# Fitting a minibinder to a DUF7336 protein

The surface this binder covers has two parts: a helix near the target's C-terminus, where leucines and an isoleucine lie among acidic side chains, and a neighboring patch of strands with the loop that leads from them to the helix. The target is a bacterial DUF7336 domain-containing protein, and the binder is a three-helix minibinder of 73 residues.

Target sequence: MNKVYTLSHKHTFEDEHIDEKLIGVFSSKDEALNELENYKKLEGFRDYLGGFYIQECVIDKIDNSVLNELIKTLQSDLLA

Starting binder: MSPSIRRRLRRRFAKVWERVMRRHIARQHGGLSAAAQDAIFRAYEDQFDEVFDQVAAVFAGLYTDRELDRMLN

Predicted starting complex, target first:
Amino acid sequence: MNKVYTLSHKHTFEDEHIDEKLIGVFSSKDEALNELENYKKLEGFRDYLGGFYIQECVIDKIDNSVLNELIKTLQSDLLA
Amino acid sequence: MSPSIRRRLRRRFAKVWERVMRRHIARQHGGLSAAAQDAIFRAYEDQFDEVFDQVAAVFAGLYTDRELDRMLN
Repeated sequence: MNKVYTLSHKHTFEDEHIDEKLIGVFSSKDEALNELENYKKLEGFRDYLGGFYIQECVIDKIDNSVLNELIKTLQSDLLA
Repeated sequence: MSPSIRRRLRRRFAKVWERVMRRHIARQHGGLSAAAQDAIFRAYEDQFDEVFDQVAAVFAGLYTDRELDRMLN
């Protein structure tokens, strides 16, 4: 699976400062929607339901930096 | 690399994969809950076989099967 779904909540206050929270990351949109239903009942969120949003995020392939870390860590473990 | 050595290397790599990838995820997404970080880790699991093929190729270039057998004991 090459994608995840983020659930976030954004609230803009009267002084125009913004509070934005990343609530969670899910493997399916349905899981994100289920958690949204739980969160809309909570104090701090239930009065600002329009602030919820879900985004689909494509997970990039592992880059050379991470690959090198994997190689070096395995090598170190085997030589210890 | 013999199939037996490759299987043993894969098992050791799977432990390293989880450790390194969870650490990488924690660095990038440390504000997320444990459940959310686990979901991201599971998304990365789709890349495991491709990444292991690359790691195994590197190790095959660095070590003989006899050396790997000794290291994997």

Every structure and every effect on binding here is a prediction model's best guess, and none has been measured. Each design makes one or more swaps in the best design so far.

## 1. What does M71->L do?

The ranking hardly moves. In the binder's third helix, methionine rests against the target's L78 and L79, while leucine reaches only L78. The starting design stays.

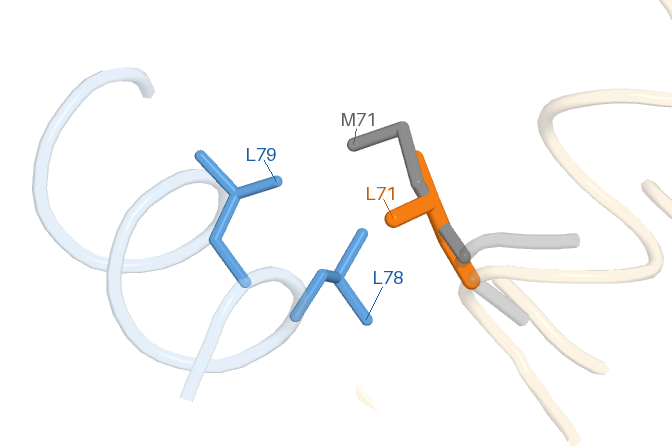
M71->L, with the old side chain in gray, the new one in orange, and target L78 and L79 in blue. The close-ups each come from a single predicted structure, whose polar contacts are dashed; the text counts only contacts that most of the models share.

## 2. How does V16->T/H29->Y/A43->R fare?

It is more likely to bind, by the model, and becomes the best design so far. In the first helix, T16 keeps valine's packing against target T73 and L74 and adds a hydrogen bond to D77. Y29 lies against target C57 and hydrogen bonds to the backbone of V58, where histidine has no lasting contact. In the second helix, R43 settles onto target V4 and I59, which alanine only grazes. With the swaps made together, none can take the credit alone.

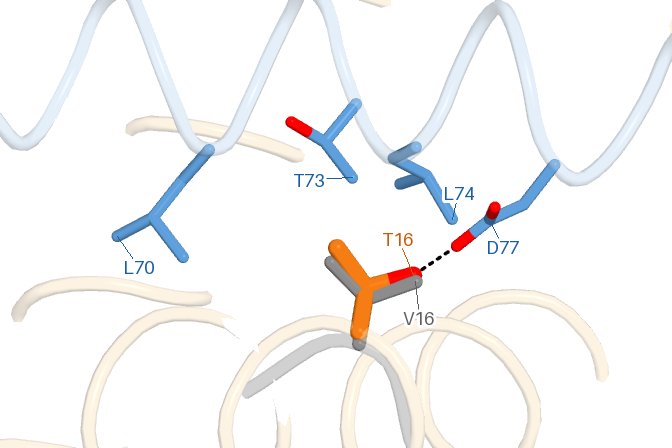
V16->T near target T73, L74 and D77, with the old binder overlaid on the new pose.

## 3. What happens with R43->H?

Predicted affinity falls, so R43 stays. Histidine keeps the contact with target I59 but trades V4 for N2. Arginine's long, flexible stem may cover this hydrophobic patch better than a compact ring.

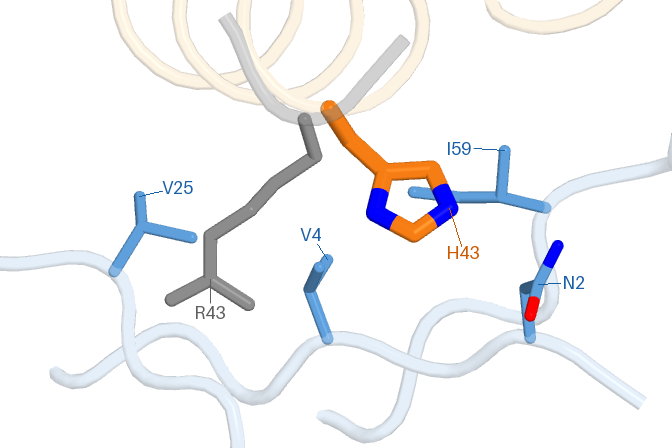
R43->H beside target N2, V4, V25 and I59.

## 4. What about Y29->H/R43->A/T64->S?

This design ranks worse and is dropped. H29 now makes the same contacts as tyrosine, and loop position 64 stays clear of the target either way. A43 only skims target V4 and I59, a plausible cause, though not an isolated one.

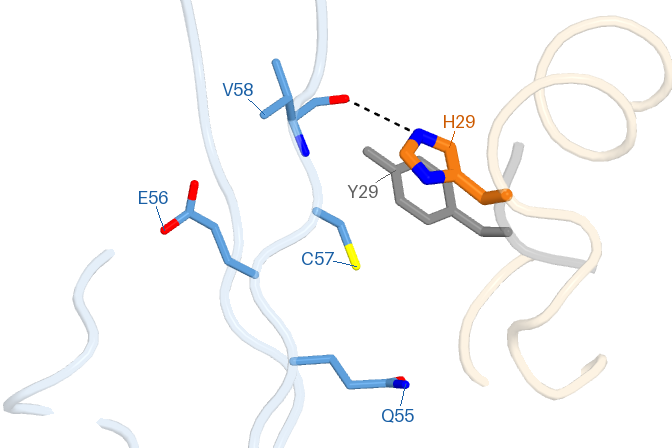
Y29->H along target Q55 to V58.

## 5. What comes of A35->V?

By the model, it makes binding less likely. Alanine in the second helix sits against target L22, and valine loses that contact. The binder's nearby L32 and S33 also leave target Y53 and E20, suggesting that the branched side chain doesn't fit. A35 stays.

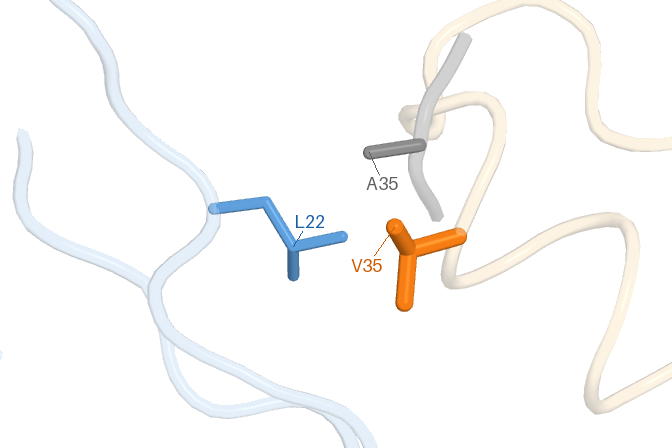
A35->V next to target L22.

## 6. What does A57->R do?

Predicted affinity is about the same, and A57 remains. Neither side chain at this second-helix position holds a contact with the target.

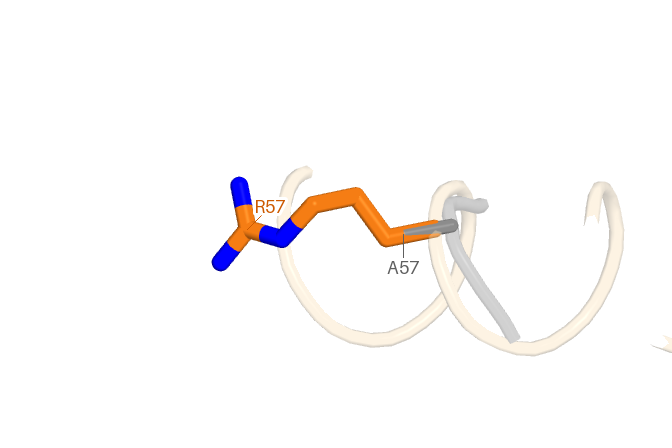
A57->R, with no target residue near enough to draw.

## 7. How does M71->Q fare?

It ranks about level, so M71 stays. Polar glutamine only brushes target L78 and L79, where methionine packs, and binder L72 loses L78 too. The third helix's packing appears to count for little.

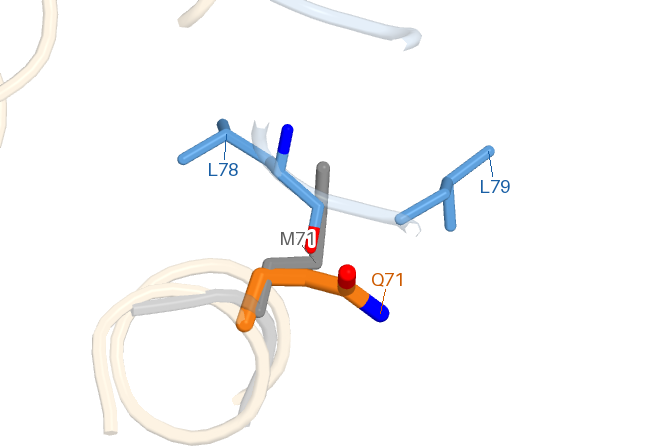
M71->Q beside target L78 and L79.

## 8. What about A35->G?

Glycine ranks worse and is set aside. With no side chain, it loses target L22, while binder L32 parts from target Y53 and Q55. Since both a larger and a smaller residue do worse, alanine's methyl group seems to suit the space.

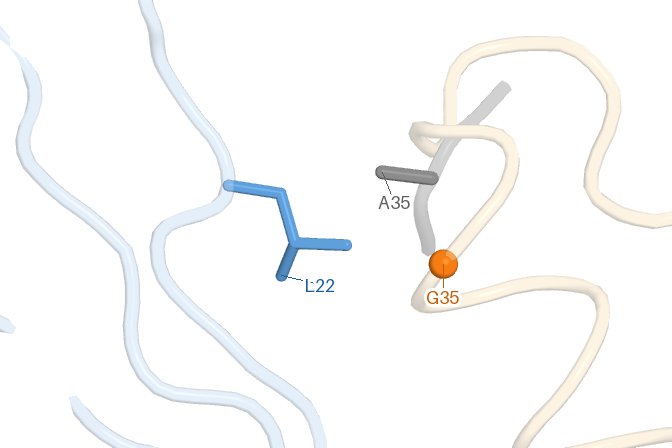
A35->G next to target L22.

## 9. What happens with M21->I?

Predicted affinity rises, and I21 is carried forward. In the first helix, methionine leans on target I62, whereas isoleucine only grazes I62 and V66, so its own contacts don't explain the gain. The effect may be indirect: binder Y44 picks up a hydrogen bond to the backbone of target D60.

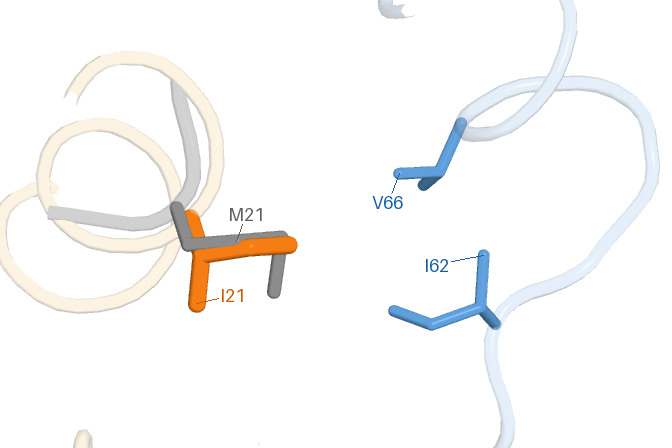
M21->I near target I62 and V66.

## 10. Where does L72->V land?

It lands about level with the best design so far, which keeps L72. Both side chains reach target L78 from the third helix, so the shorter one seems sufficient.

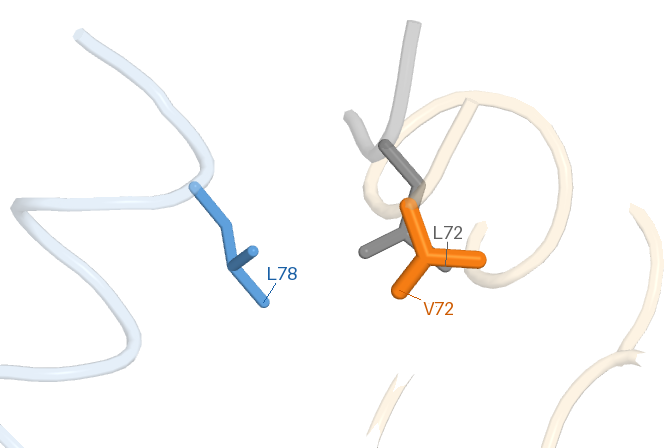
L72->V beside target L78.

## 11. What does E50->K do?

The design is about as likely to bind, by the model, and E50 stays. Glutamate in the second helix forms a salt bridge with target K61, and lysine puts two positive charges close together instead. The contacts would suggest a penalty, but water may screen this pair.

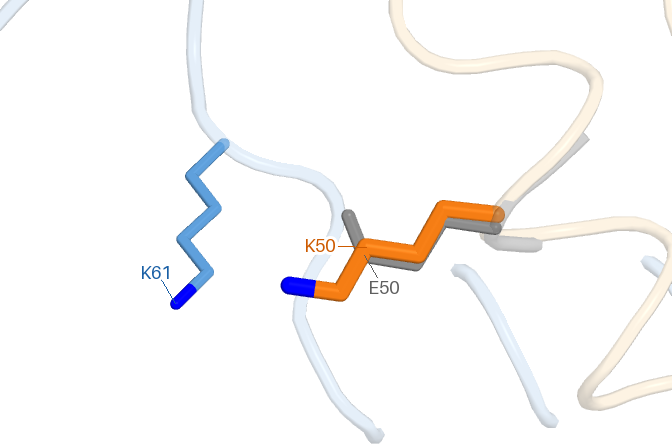
E50->K beside target K61.

## 12. How does V58->K fare?

It ranks better and becomes the best design so far. Lysine in the second helix lies against target I71, as valine does, presumably using the hydrocarbon part of its side chain. The only other change is that binder M71 loses target L79, so the contacts leave the gain unexplained.

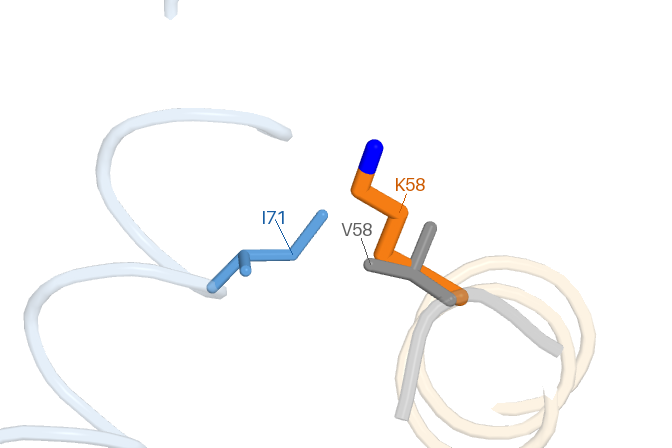
V58->K beside target I71.

## 13. What comes of V20->L?

Predicted affinity holds steady, and V20 remains. Either residue in the first helix meets target E69, L70 and T73. There appears to be room for the extra carbon, but no reward for it.

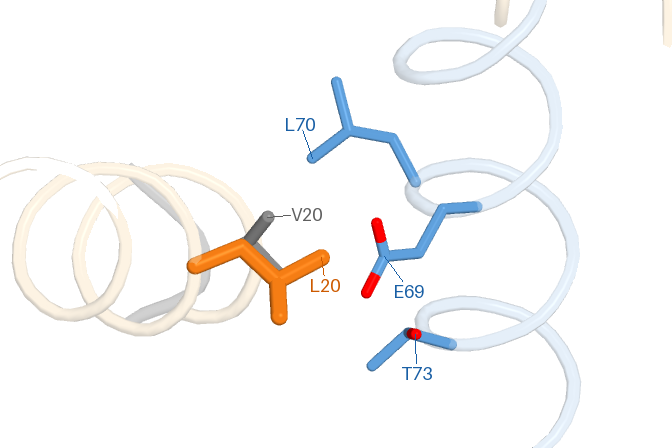
V20->L near target E69, L70 and T73.

## 14. What about T16->V?

The ranking is essentially unchanged, so T16 stays. Valine gives up the hydrogen bond to target D77, keeps T73 and L74, and adds L70. That hydrogen bond looks dispensable, which hints that the gain in design 2 owes more to Y29, R43 or both.

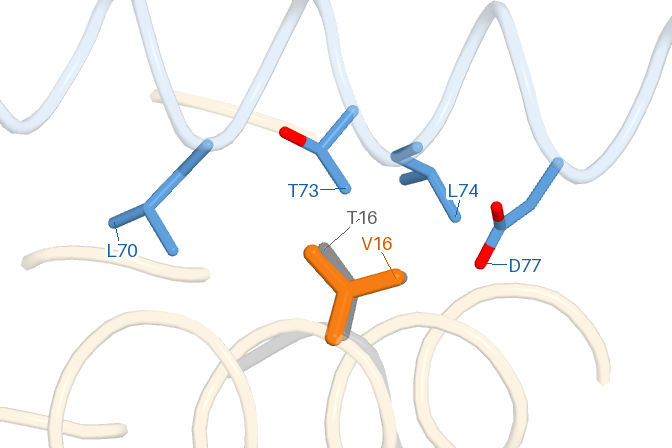
T16->V near target L70, T73, L74 and D77.

## 15. Where does Q54->R land?

It ranks much the same, leaving Q54 in place. Glutamine and arginine both rest on target L67 from the second helix, and the added charge finds no partner on the target.

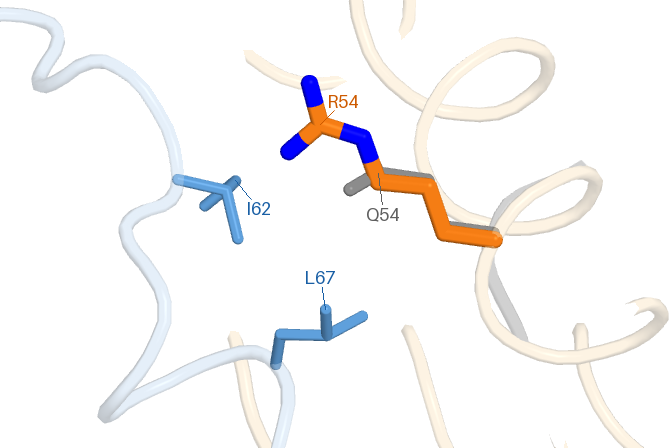
Q54->R near target I62 and L67.

## 16. What happens with Y29->L?

Predicted affinity falls sharply, so Y29 stays. Tyrosine covers target C57 and hydrogen bonds to the backbone of V58, while leucine scarcely reaches either and has no polar group on its side chain. Binder Y44 also loses its hydrogen bond to target D60. Histidine can make tyrosine's contacts in design 4, so this strand seems to favor a ring capable of hydrogen bonding.

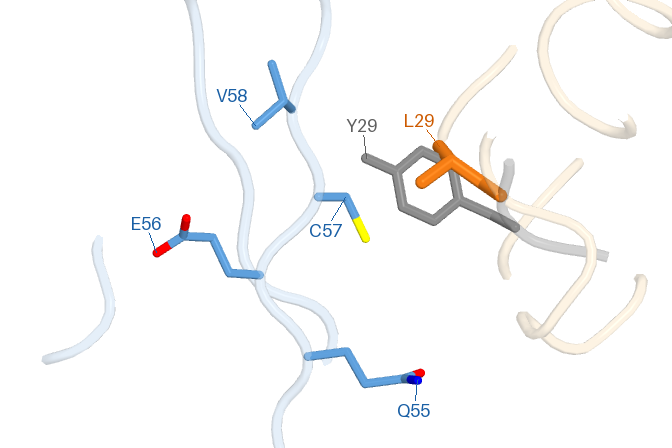
Y29->L along target Q55 to V58.

## 17. What does F13->Y do?

By the model, binding is about as likely as before, and F13 is kept. Phenylalanine in the first helix touches target L70 and L74, and tyrosine only L74. New contacts elsewhere, including a salt bridge from binder R27 to target E69, may offset the loss.

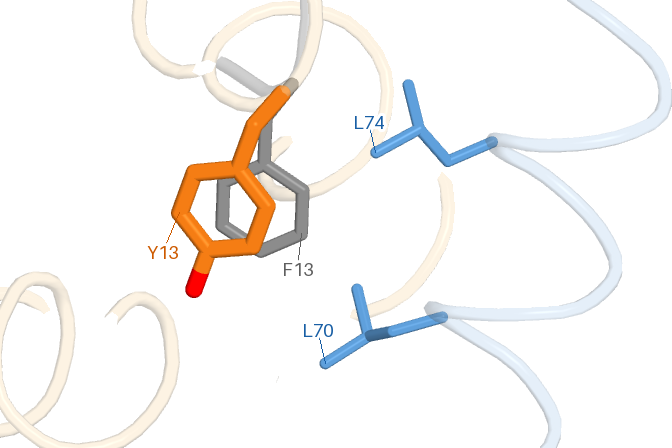
F13->Y near target L70 and L74.

## 18. How does R23->L/Y44->K/Y63->V fare?

It ranks far worse and is discarded. In the first helix, L23 cannot replace arginine's salt bridge to target E69. In the second, K44 retains target I59 and the hydrogen bond to the D60 backbone, but lacks tyrosine's packing against D60 and I62. In a loop, V63 loses the hydrogen bond to target Q75. Any of these losses could contribute.

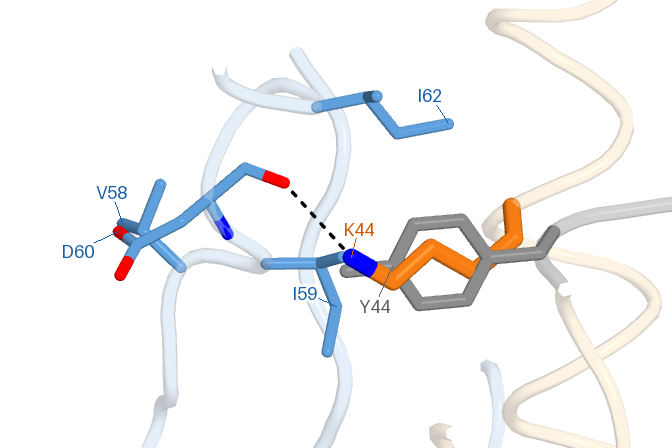
Y44->K near target V58, I59, D60 and I62.

## 19. What about R23->E/R43->Y/K58->R?

This design is much less likely to bind, by the model, and none of its swaps is kept. E23 replaces the salt bridge to target E69 with a close pair of negative charges. Y43 keeps target V4 and I59 and adds packing and a backbone hydrogen bond at S27, while R58 still meets target I71. Repulsion is a natural suspect, but the swaps aren't separated, and binder L32, S33 and Y44 lose contacts too.

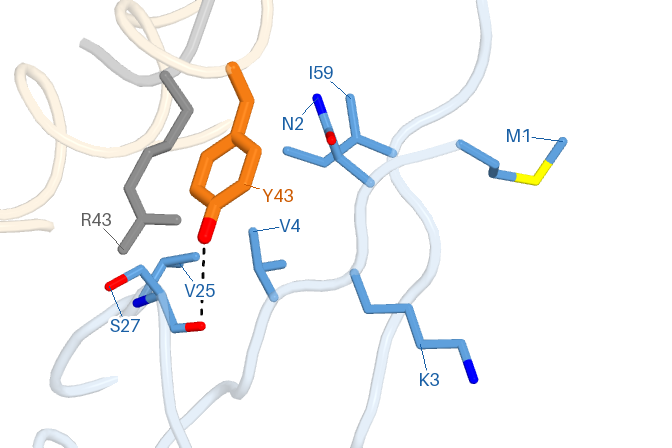
R43->Y among target residues including V4, S27 and I59.

## The overall best design

Design 12 comes out on top. It carries V16->T/M21->I/H29->Y/A43->R/V58->K, ranks far better than the start, and has a confidently predicted interface.

Final binder: MSPSIRRRLRRRFAKTWERVIRRHIARQYGGLSAAAQDAIFRRYEDQFDEVFDQVAAKFAGLYTDRELDRMLN

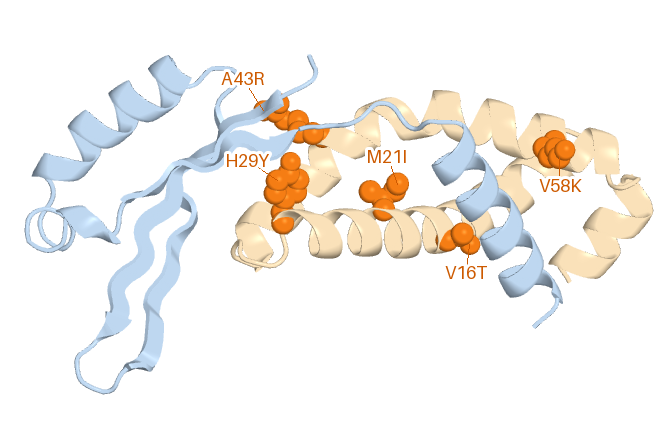
The final complex, with the target in pale blue, the binder in pale orange, and side chains that differ from the start as orange spheres.

## What this target wants

Along the target's helix, the modelled interface rests on hydrophobic binder residues, including F13, W17, V20, V55 and F59, which cover target L70, I71 and L74. Conservative swaps at binder positions 13, 16, 20, 71 and 72 change little. The predictions prefer isoleucine at 21 and lysine at 58, for reasons their own contacts don't reveal.

Over the strands and loop, the predictions are more selective. They favor a hydrogen-bonding ring at binder position 29, alanine at 35 against target L22, and a long arginine at 43 across target V4 and I59. They disfavor leucine at 29, valine or glycine at 35, and histidine at 43.

They also favor keeping binder R23 opposite target E69, Y44 on the target's loop and Y63 beside target Q75, though that evidence comes only from combined swaps. Both designs that remove R23 rank far worse, while reversing the charge at position 50 makes little difference, so a modelled salt bridge alone is no proof that a position matters.